Mutations in a minibinder against a Nocardia CBS domain-containing protein

Target, a CBS domain-containing protein from Nocardia: MTTAMLPPPPIHHPLEIPQHAVGVIHRVRDAVRALPAPTLPRDMLAATTVGDLAFTHVIDARTLAVVARKDRHIQPIAAMITEHLLGVTATVVGSAIMVTLR

Starting binder: MLTERERRRKRRILRRAMREDLREHARFANEAPDGPPSPSTRRKHREMAQLIRDYYARWIAAL

In silico complex, binder last:
Amino acid sequence: MTTAMLPPPPIHHPLEIPQHAVGVIHRVRDAVRALPAPTLPRDMLAATTVGDLAFTHVIDARTLAVVARKDRHIQPIAAMITEHLLGVTATVVGSAIMVTLR
Amino acid sequence: MLTERERRRKRRILRRAMREDLREHARFANEAPDGPPSPSTRRKHREMAQLIRDYYARWIAAL
């Protein structure tokens, strides 16, 4: 249990933090959600985004958890993240994709 | 250093943020474009909700 460091408690009121001071991981979350959804056989039209197929939640200052609606989307979403976002790694851990800043 | 008033305010804000995150996740989990979710998908949604609650509980405990 030494691999995940909790972010320090907010020193400032969370809703008062300026947008430019929001950590890189929140920008990564937004970028992941905006990625085009992978296209798979028997899937819906490719007009959807990763945010439509998966829920995202910031775990700490360096880590984002991504949980797909369907198990068959897990590996394709991880591949989209790895292919399109620099500076992160995407690792499937159980049924979640853990996206970590390098 | 935080006063007791500031701690109470931060707790309220964190609990509100948690409720907002849980509501967003619940909306996501209840949108079922491909039909009812499988048992494994339902388990994933329960695990994510617990992860959200655990995240905020750690922040609140650290105040």
């Amino acid at each position: 249990m030494t691999t995940a460091m909790l972010p320090p408690p907010p020193i400032h009121h969370p809703l008062e933090i300026p947008q430019h001071a929001v950590g890189v991981i929140h920008r990564v979350r937004d970028a992941v959600r905006a990625l085009p959804a992978p296209t798979l056989p028997r899937d819906m039209l490719a007009a959807t985004t990763v945010g439509d197929l998966a829920f995202t939640h910031v775990i700490d200052a360096r880590t984002l958890a991504v949980v797909a609606r369907k198990d068959r989307h897990i590996q394709p979403i991880a591949a989209m993240i790895t292919e399109h976002l620099l500076g992160v790694t995407a690792t499937v851990v159980g049924s979640a994709i853990m996206v970590t800043l390098r | 250093m935080l006063t007791e008033r500031e701690r109470r305010r931060k707790r309220r804000i964190l609990r509100r943020a948690m409720r907002e995150d849980l509501r967003e996740h619940a909306r996501f989990a209840n949108e079922a474009p491909d039909g009812p979710p499988s048992p494994s998908t339902r388990r994933k949604h329960r695990e994510m909700a617990q992860l959200i609650r655990d995240y905020y509980a750690r922040w609140i405990a650290a105040l």

All structures and binding outcomes here were predicted by computation, not measured.

1. D21E, in the binder's first helix, left predicted binding about the same. Glutamate keeps the negative charge and adds one methylene of reach. Neither version could be placed reliably on the target, so there were no contacts to compare, and the starting design remained the current lead.

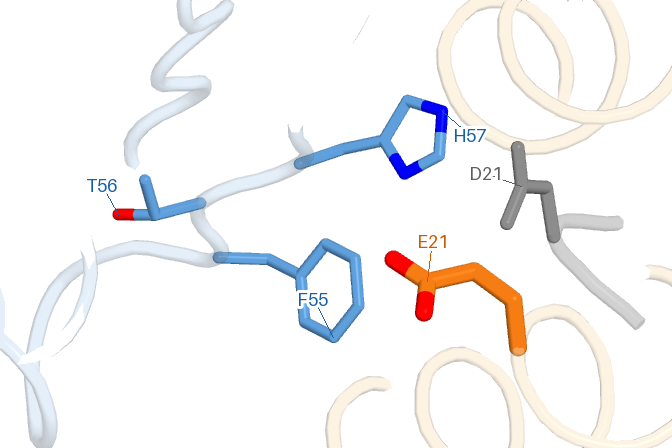
D21E with the old side chain in gray, the new one in orange, and target residues Phe55, Thr56 and His57 in blue. The close-ups each come from a single predicted structure, whose polar contacts are dashed; the discussion ignores those that don't recur across predictions.

2. F28I/L51K, one mutation in each helix, made predicted binding weaker. An aromatic ring became a branched side chain and a leucine became a charged lysine. Lost hydrophobic surface may have mattered, but the docking stayed uncertain and neither mutation was tested alone.

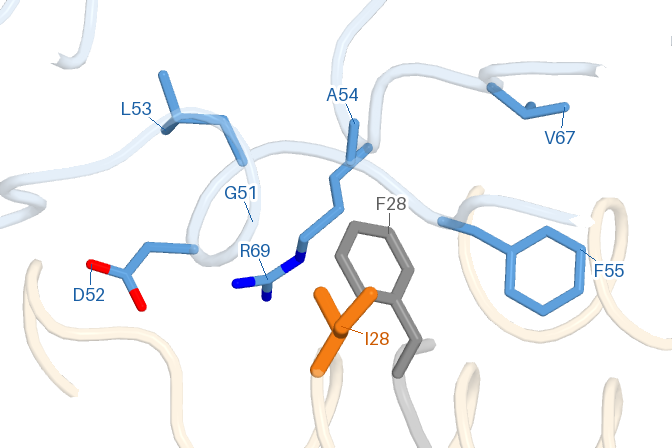
F28I beside target residues Leu53, Ala54, Phe55 and Arg69.

3. With F28G/A62P, computed binding went down. Glycine loosens helices and proline removes a backbone hydrogen bond, so the pair may have unsettled both the first helix and the end of the second. No dependable model of the complex was available to check this.

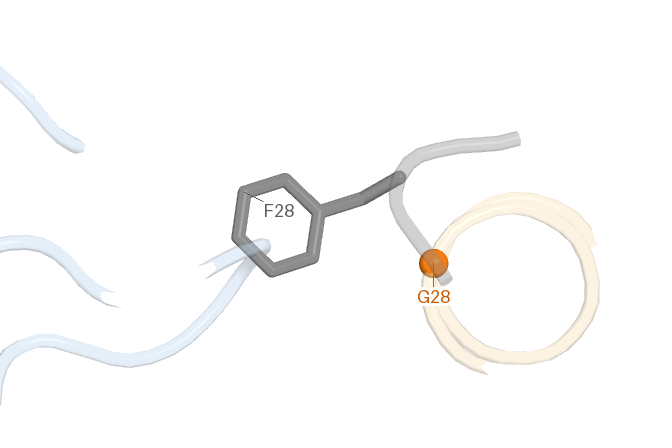
F28G, with the old binder overlaid on the new pose and no target residue near enough to draw.

4. R16Q/M48Q gave weaker predicted binding. The first helix lost a positive charge, and the second traded a hydrophobic side chain for a polar amide. With the binding mode unresolved, either could have been responsible.

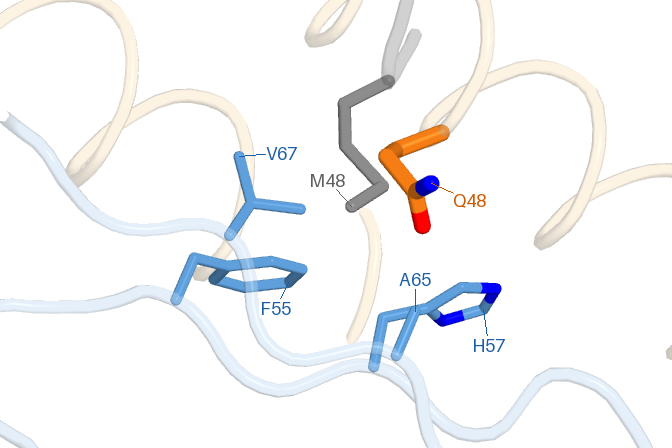
M48Q near target residues Phe55, His57, Ala65 and Val67.

5. I13Q, in the first helix, sent computed binding down. As a lone mutation, it suggested that this position favored hydrophobic isoleucine over a polar side chain, although no target partner could be assigned.

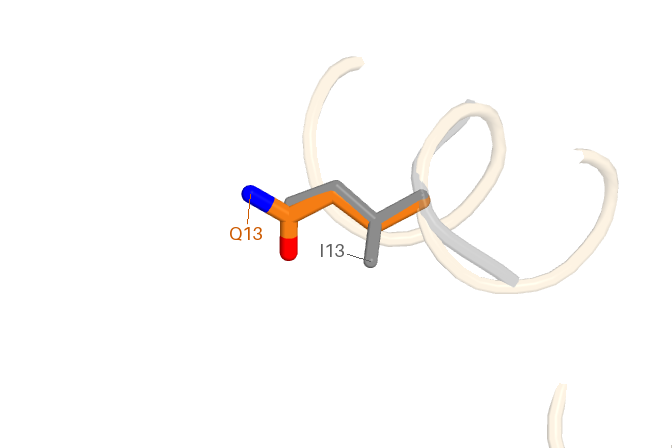
I13Q, with the old binder superimposed on the new pose and no target residue within drawing range.

6. Predicted binding was weaker after R58Y, which put an aromatic ring in place of a flexible, positive side chain in the second helix. There were no trustworthy contacts to explain the drop.

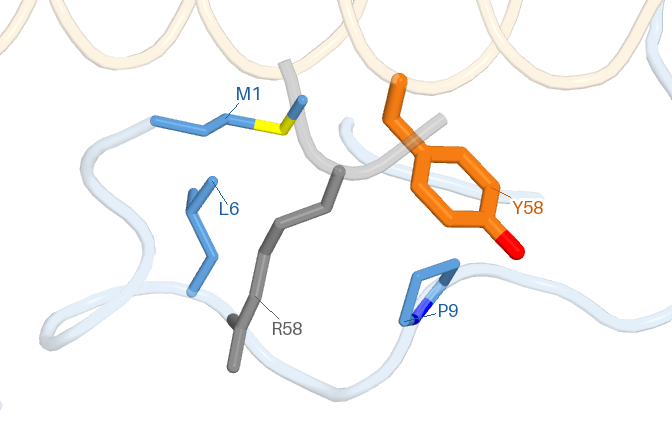
R58Y with target residues Met1, Leu6 and Pro9.

7. For K10M/D34W, computed binding went down. Two charged binder residues, one in the first helix and one in the loop between the helices, became hydrophobic. Such surface generally pays off only when buried, and this candidate found no clear seat on the target.

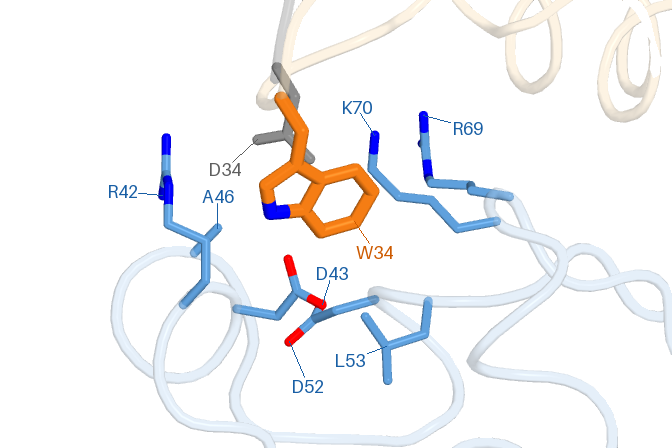
D34W near target residues Arg42, Asp43, Arg69 and Lys70.

8. E24Y/K44H weakened predicted binding. It removed a negative charge from the first helix and put a shorter, mostly neutral histidine in place of a lysine in the second. Either charge may have been useful, but the placement was too uncertain to tell.

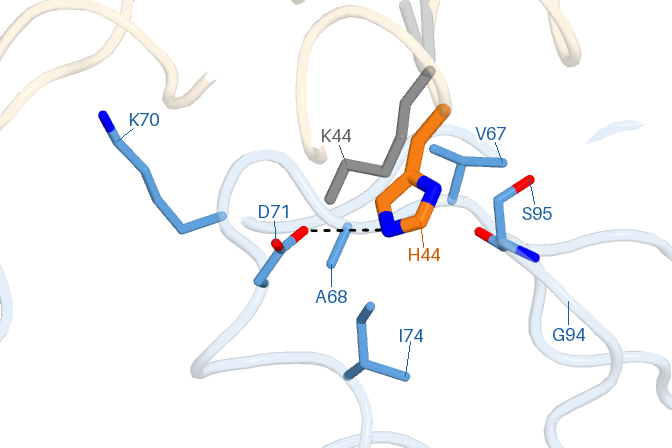
K44H among target residues Val67, Ala68, Asp71 and Ser95.

9. Computed binding went down with E31W, in the binder's connecting loop. The loop may have needed the negative charge or had no room for an indole ring, and without a reliable complex both readings stayed open.

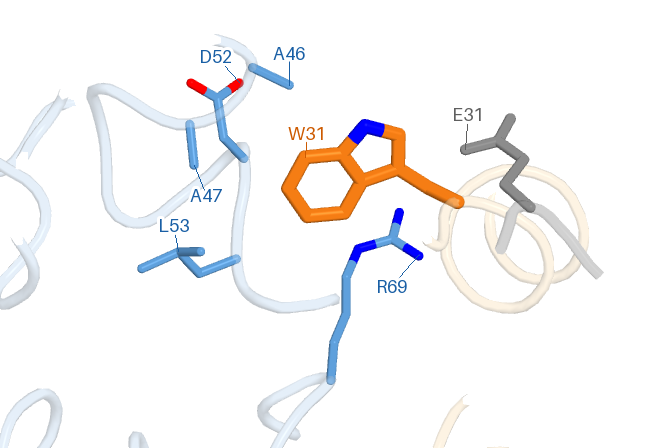
E31W beside target residues Asp52, Leu53 and Arg69.

10. H25I/F28D, on neighboring turns of the first helix, left predicted binding weaker. Isoleucine, glycine and aspartate had now each replaced the binder's Phe28 in a poorer candidate. That hinted at a role for the ring, though each came with a second mutation and none gave interpretable contacts.

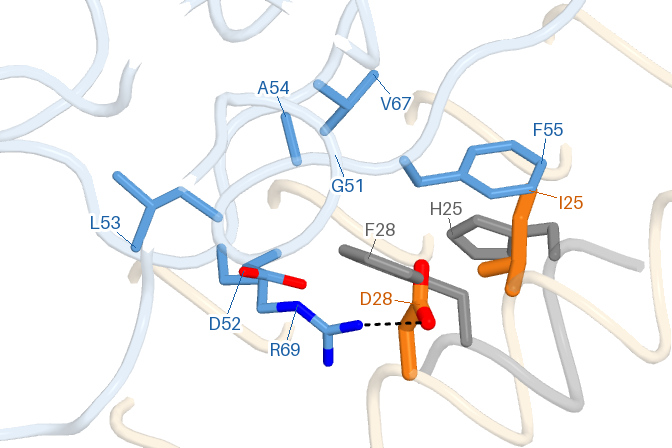
H25I/F28D with target residues Leu53, Phe55, Val67 and Arg69.

11. M48Y/A62M enlarged two side chains in the second helix, and computed binding went down. Tyrosine's hydroxyl can be costly to bury, and methionine needs more room than alanine, but the unsettled docking could not confirm either explanation.

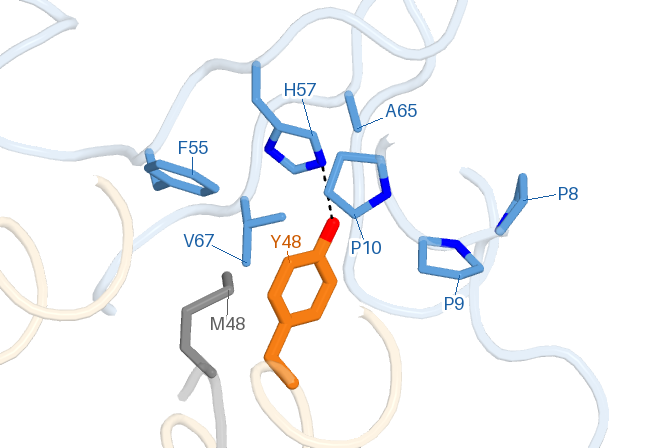
M48Y with target residues Phe55, His57, Ala65 and Val67.

12. P33L produced weaker predicted binding. Proline restricts the backbone, so leucine may have left the connecting loop less organized. That inference rested on chemistry alone, since the binder's position remained doubtful.

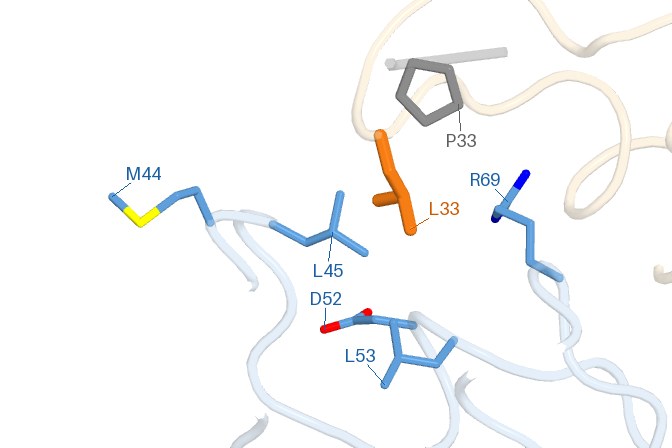
P33L near target residues Met44, Leu45 and Arg69.

13. After E31L/I52L, in the loop and the second helix, computed binding went down. As with E31W, a hydrophobic residue displaced the binder's Glu31, consistent with a preference for the acid. The altered branching at position 52 could also have contributed, and no firm contacts separated the two. The starting design was still the current lead.

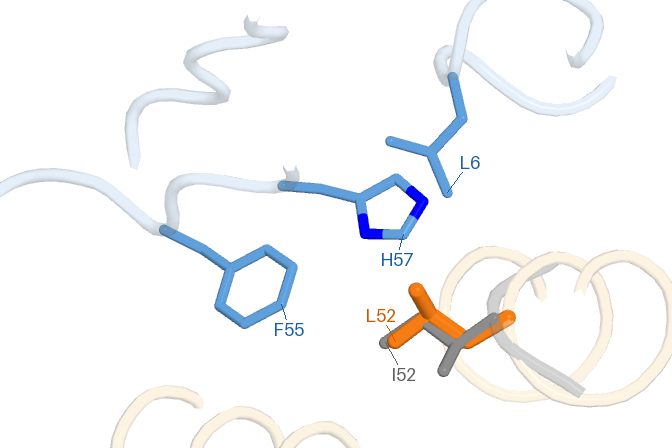
I52L with target residues Leu6, Phe55 and His57, the old binder overlaid on the new pose.

14. T41E, early in the second helix, made predicted binding far stronger. The threonine version had no reliable placement, whereas the binder's Glu41 lay against target Lys70 and Asp71, forming a salt bridge with the lysine and a hydrogen bond to the aspartate's backbone. The longer, charged side chain plausibly anchored the helix, outweighing any repulsion from the nearby Asp71 carboxylate. This candidate became the current lead.

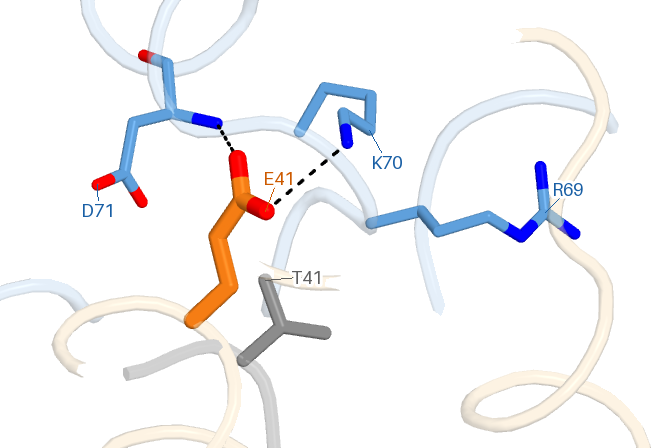
T41E beside target residues Arg69, Lys70 and Asp71.

15. With K10W/Y55S added, computed binding went up. In the first helix, Lys10 had only grazed target Leu15 and Glu16, while Trp10 rested on target Pro7, Pro8 and Pro9, whose rings are good partners for an aromatic face. In the second helix, Tyr55 had covered target His57, Val58 and Ile59, and the much smaller Ser55 hydrogen-bonded to His57 instead. The binder also shifted: its Asp34 met target Lys70, its Pro36 backbone hydrogen-bonded to that lysine, and its Glu47 hydrogen-bonded to target Ser95. Meanwhile its Asp21 lost both packing and a hydrogen bond with target His57, and its Arg58 left target Leu6. Neither mutation could be credited alone, and both were carried into the current lead.

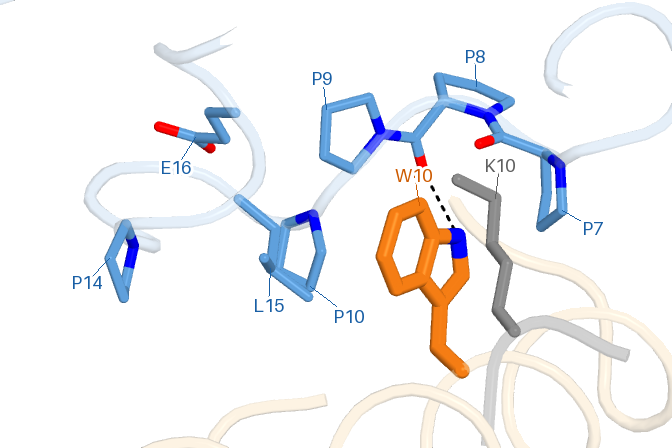
K10W with target residues Pro7, Pro8, Pro9, Leu15 and Glu16.

16. D21E/M48F gave stronger predicted binding than the current lead. The binder's Asp21 had only brushed target Phe55, but the longer Glu21 pressed against Phe55 and His57 and hydrogen-bonded to the histidine. Phe48 kept methionine's contacts with target Phe55, His57, Ala65 and Val67 and added Val66 and Ala96, so its ring appeared to suit this largely hydrophobic sheet surface. The binder moved again, bringing its Phe28 onto target Ala68 and its His45 onto target Val67, with a hydrogen bond from His45 to the target's Arg69 backbone. Binder Glu47 lost its bond to target Ser95, and binder Ile52 came off target Phe55. D21E alone had been neutral, which pointed toward M48F, but that test used a different background and did not settle the credit. Both mutations were kept.

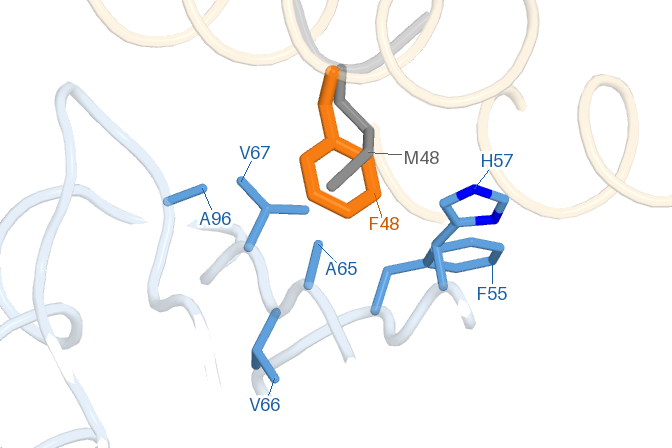
M48F among target residues Phe55, His57, Ala65, Val66, Val67 and Ala96.

The best design overall was candidate 16, carrying K10W/D21E/T41E/M48F/Y55S. It had a confidently modelled interface and far stronger predicted binding than the start.

Final binder: MLTERERRRWRRILRRAMREELREHARFANEAPDGPPSPSERRKHREFAQLIRDSYARWIAAL

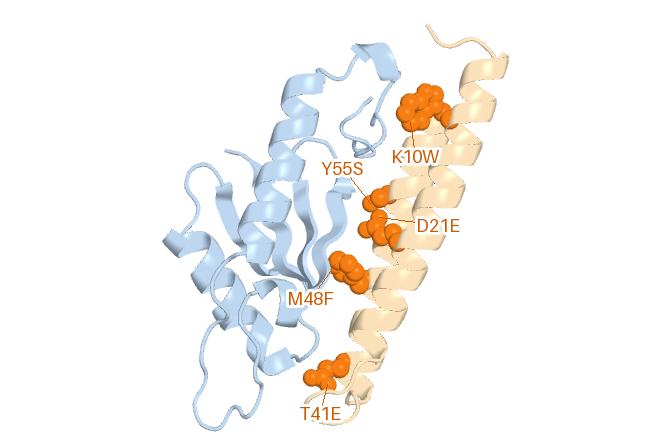
The final complex, with the target in pale blue, the binder in pale orange, and side chains that differ from the start as orange spheres.

Against this target, the predictions favored matching charges along the stretch from target Arg69 to Arg72. The clearest evidence was for glutamate at binder position 41, paired with target Lys70. In the final model, binder Glu31, Asp34 and Lys44 added salt bridges to target Arg69, Arg72 and Asp71, respectively, while binder Pro33 sat against target Leu45 and Arg69.

Over the target's strands, they favored phenylalanine at binder positions 28 and 48, both touching target Phe55, with binder Leu51 alongside and hydrogen-bonding side chains at 21 and 55 for target His57. Hydrophobic binder residues Ile13, Leu14, Trp59, Ala62 and Leu63 met the target's proline-rich N-terminal segment. Binder Trp10 was not among the final contacts, so its role was less certain.

The single mutations argued against a polar residue at binder position 13, tryptophan at 31, loss of the proline at 33, and tyrosine at 58. More tentatively, since the evidence came from pairs, the predictions favored keeping the binder's Phe28 ring, avoiding polar groups at 48 and 51, and leaving glycine and proline out of positions 28 and 62.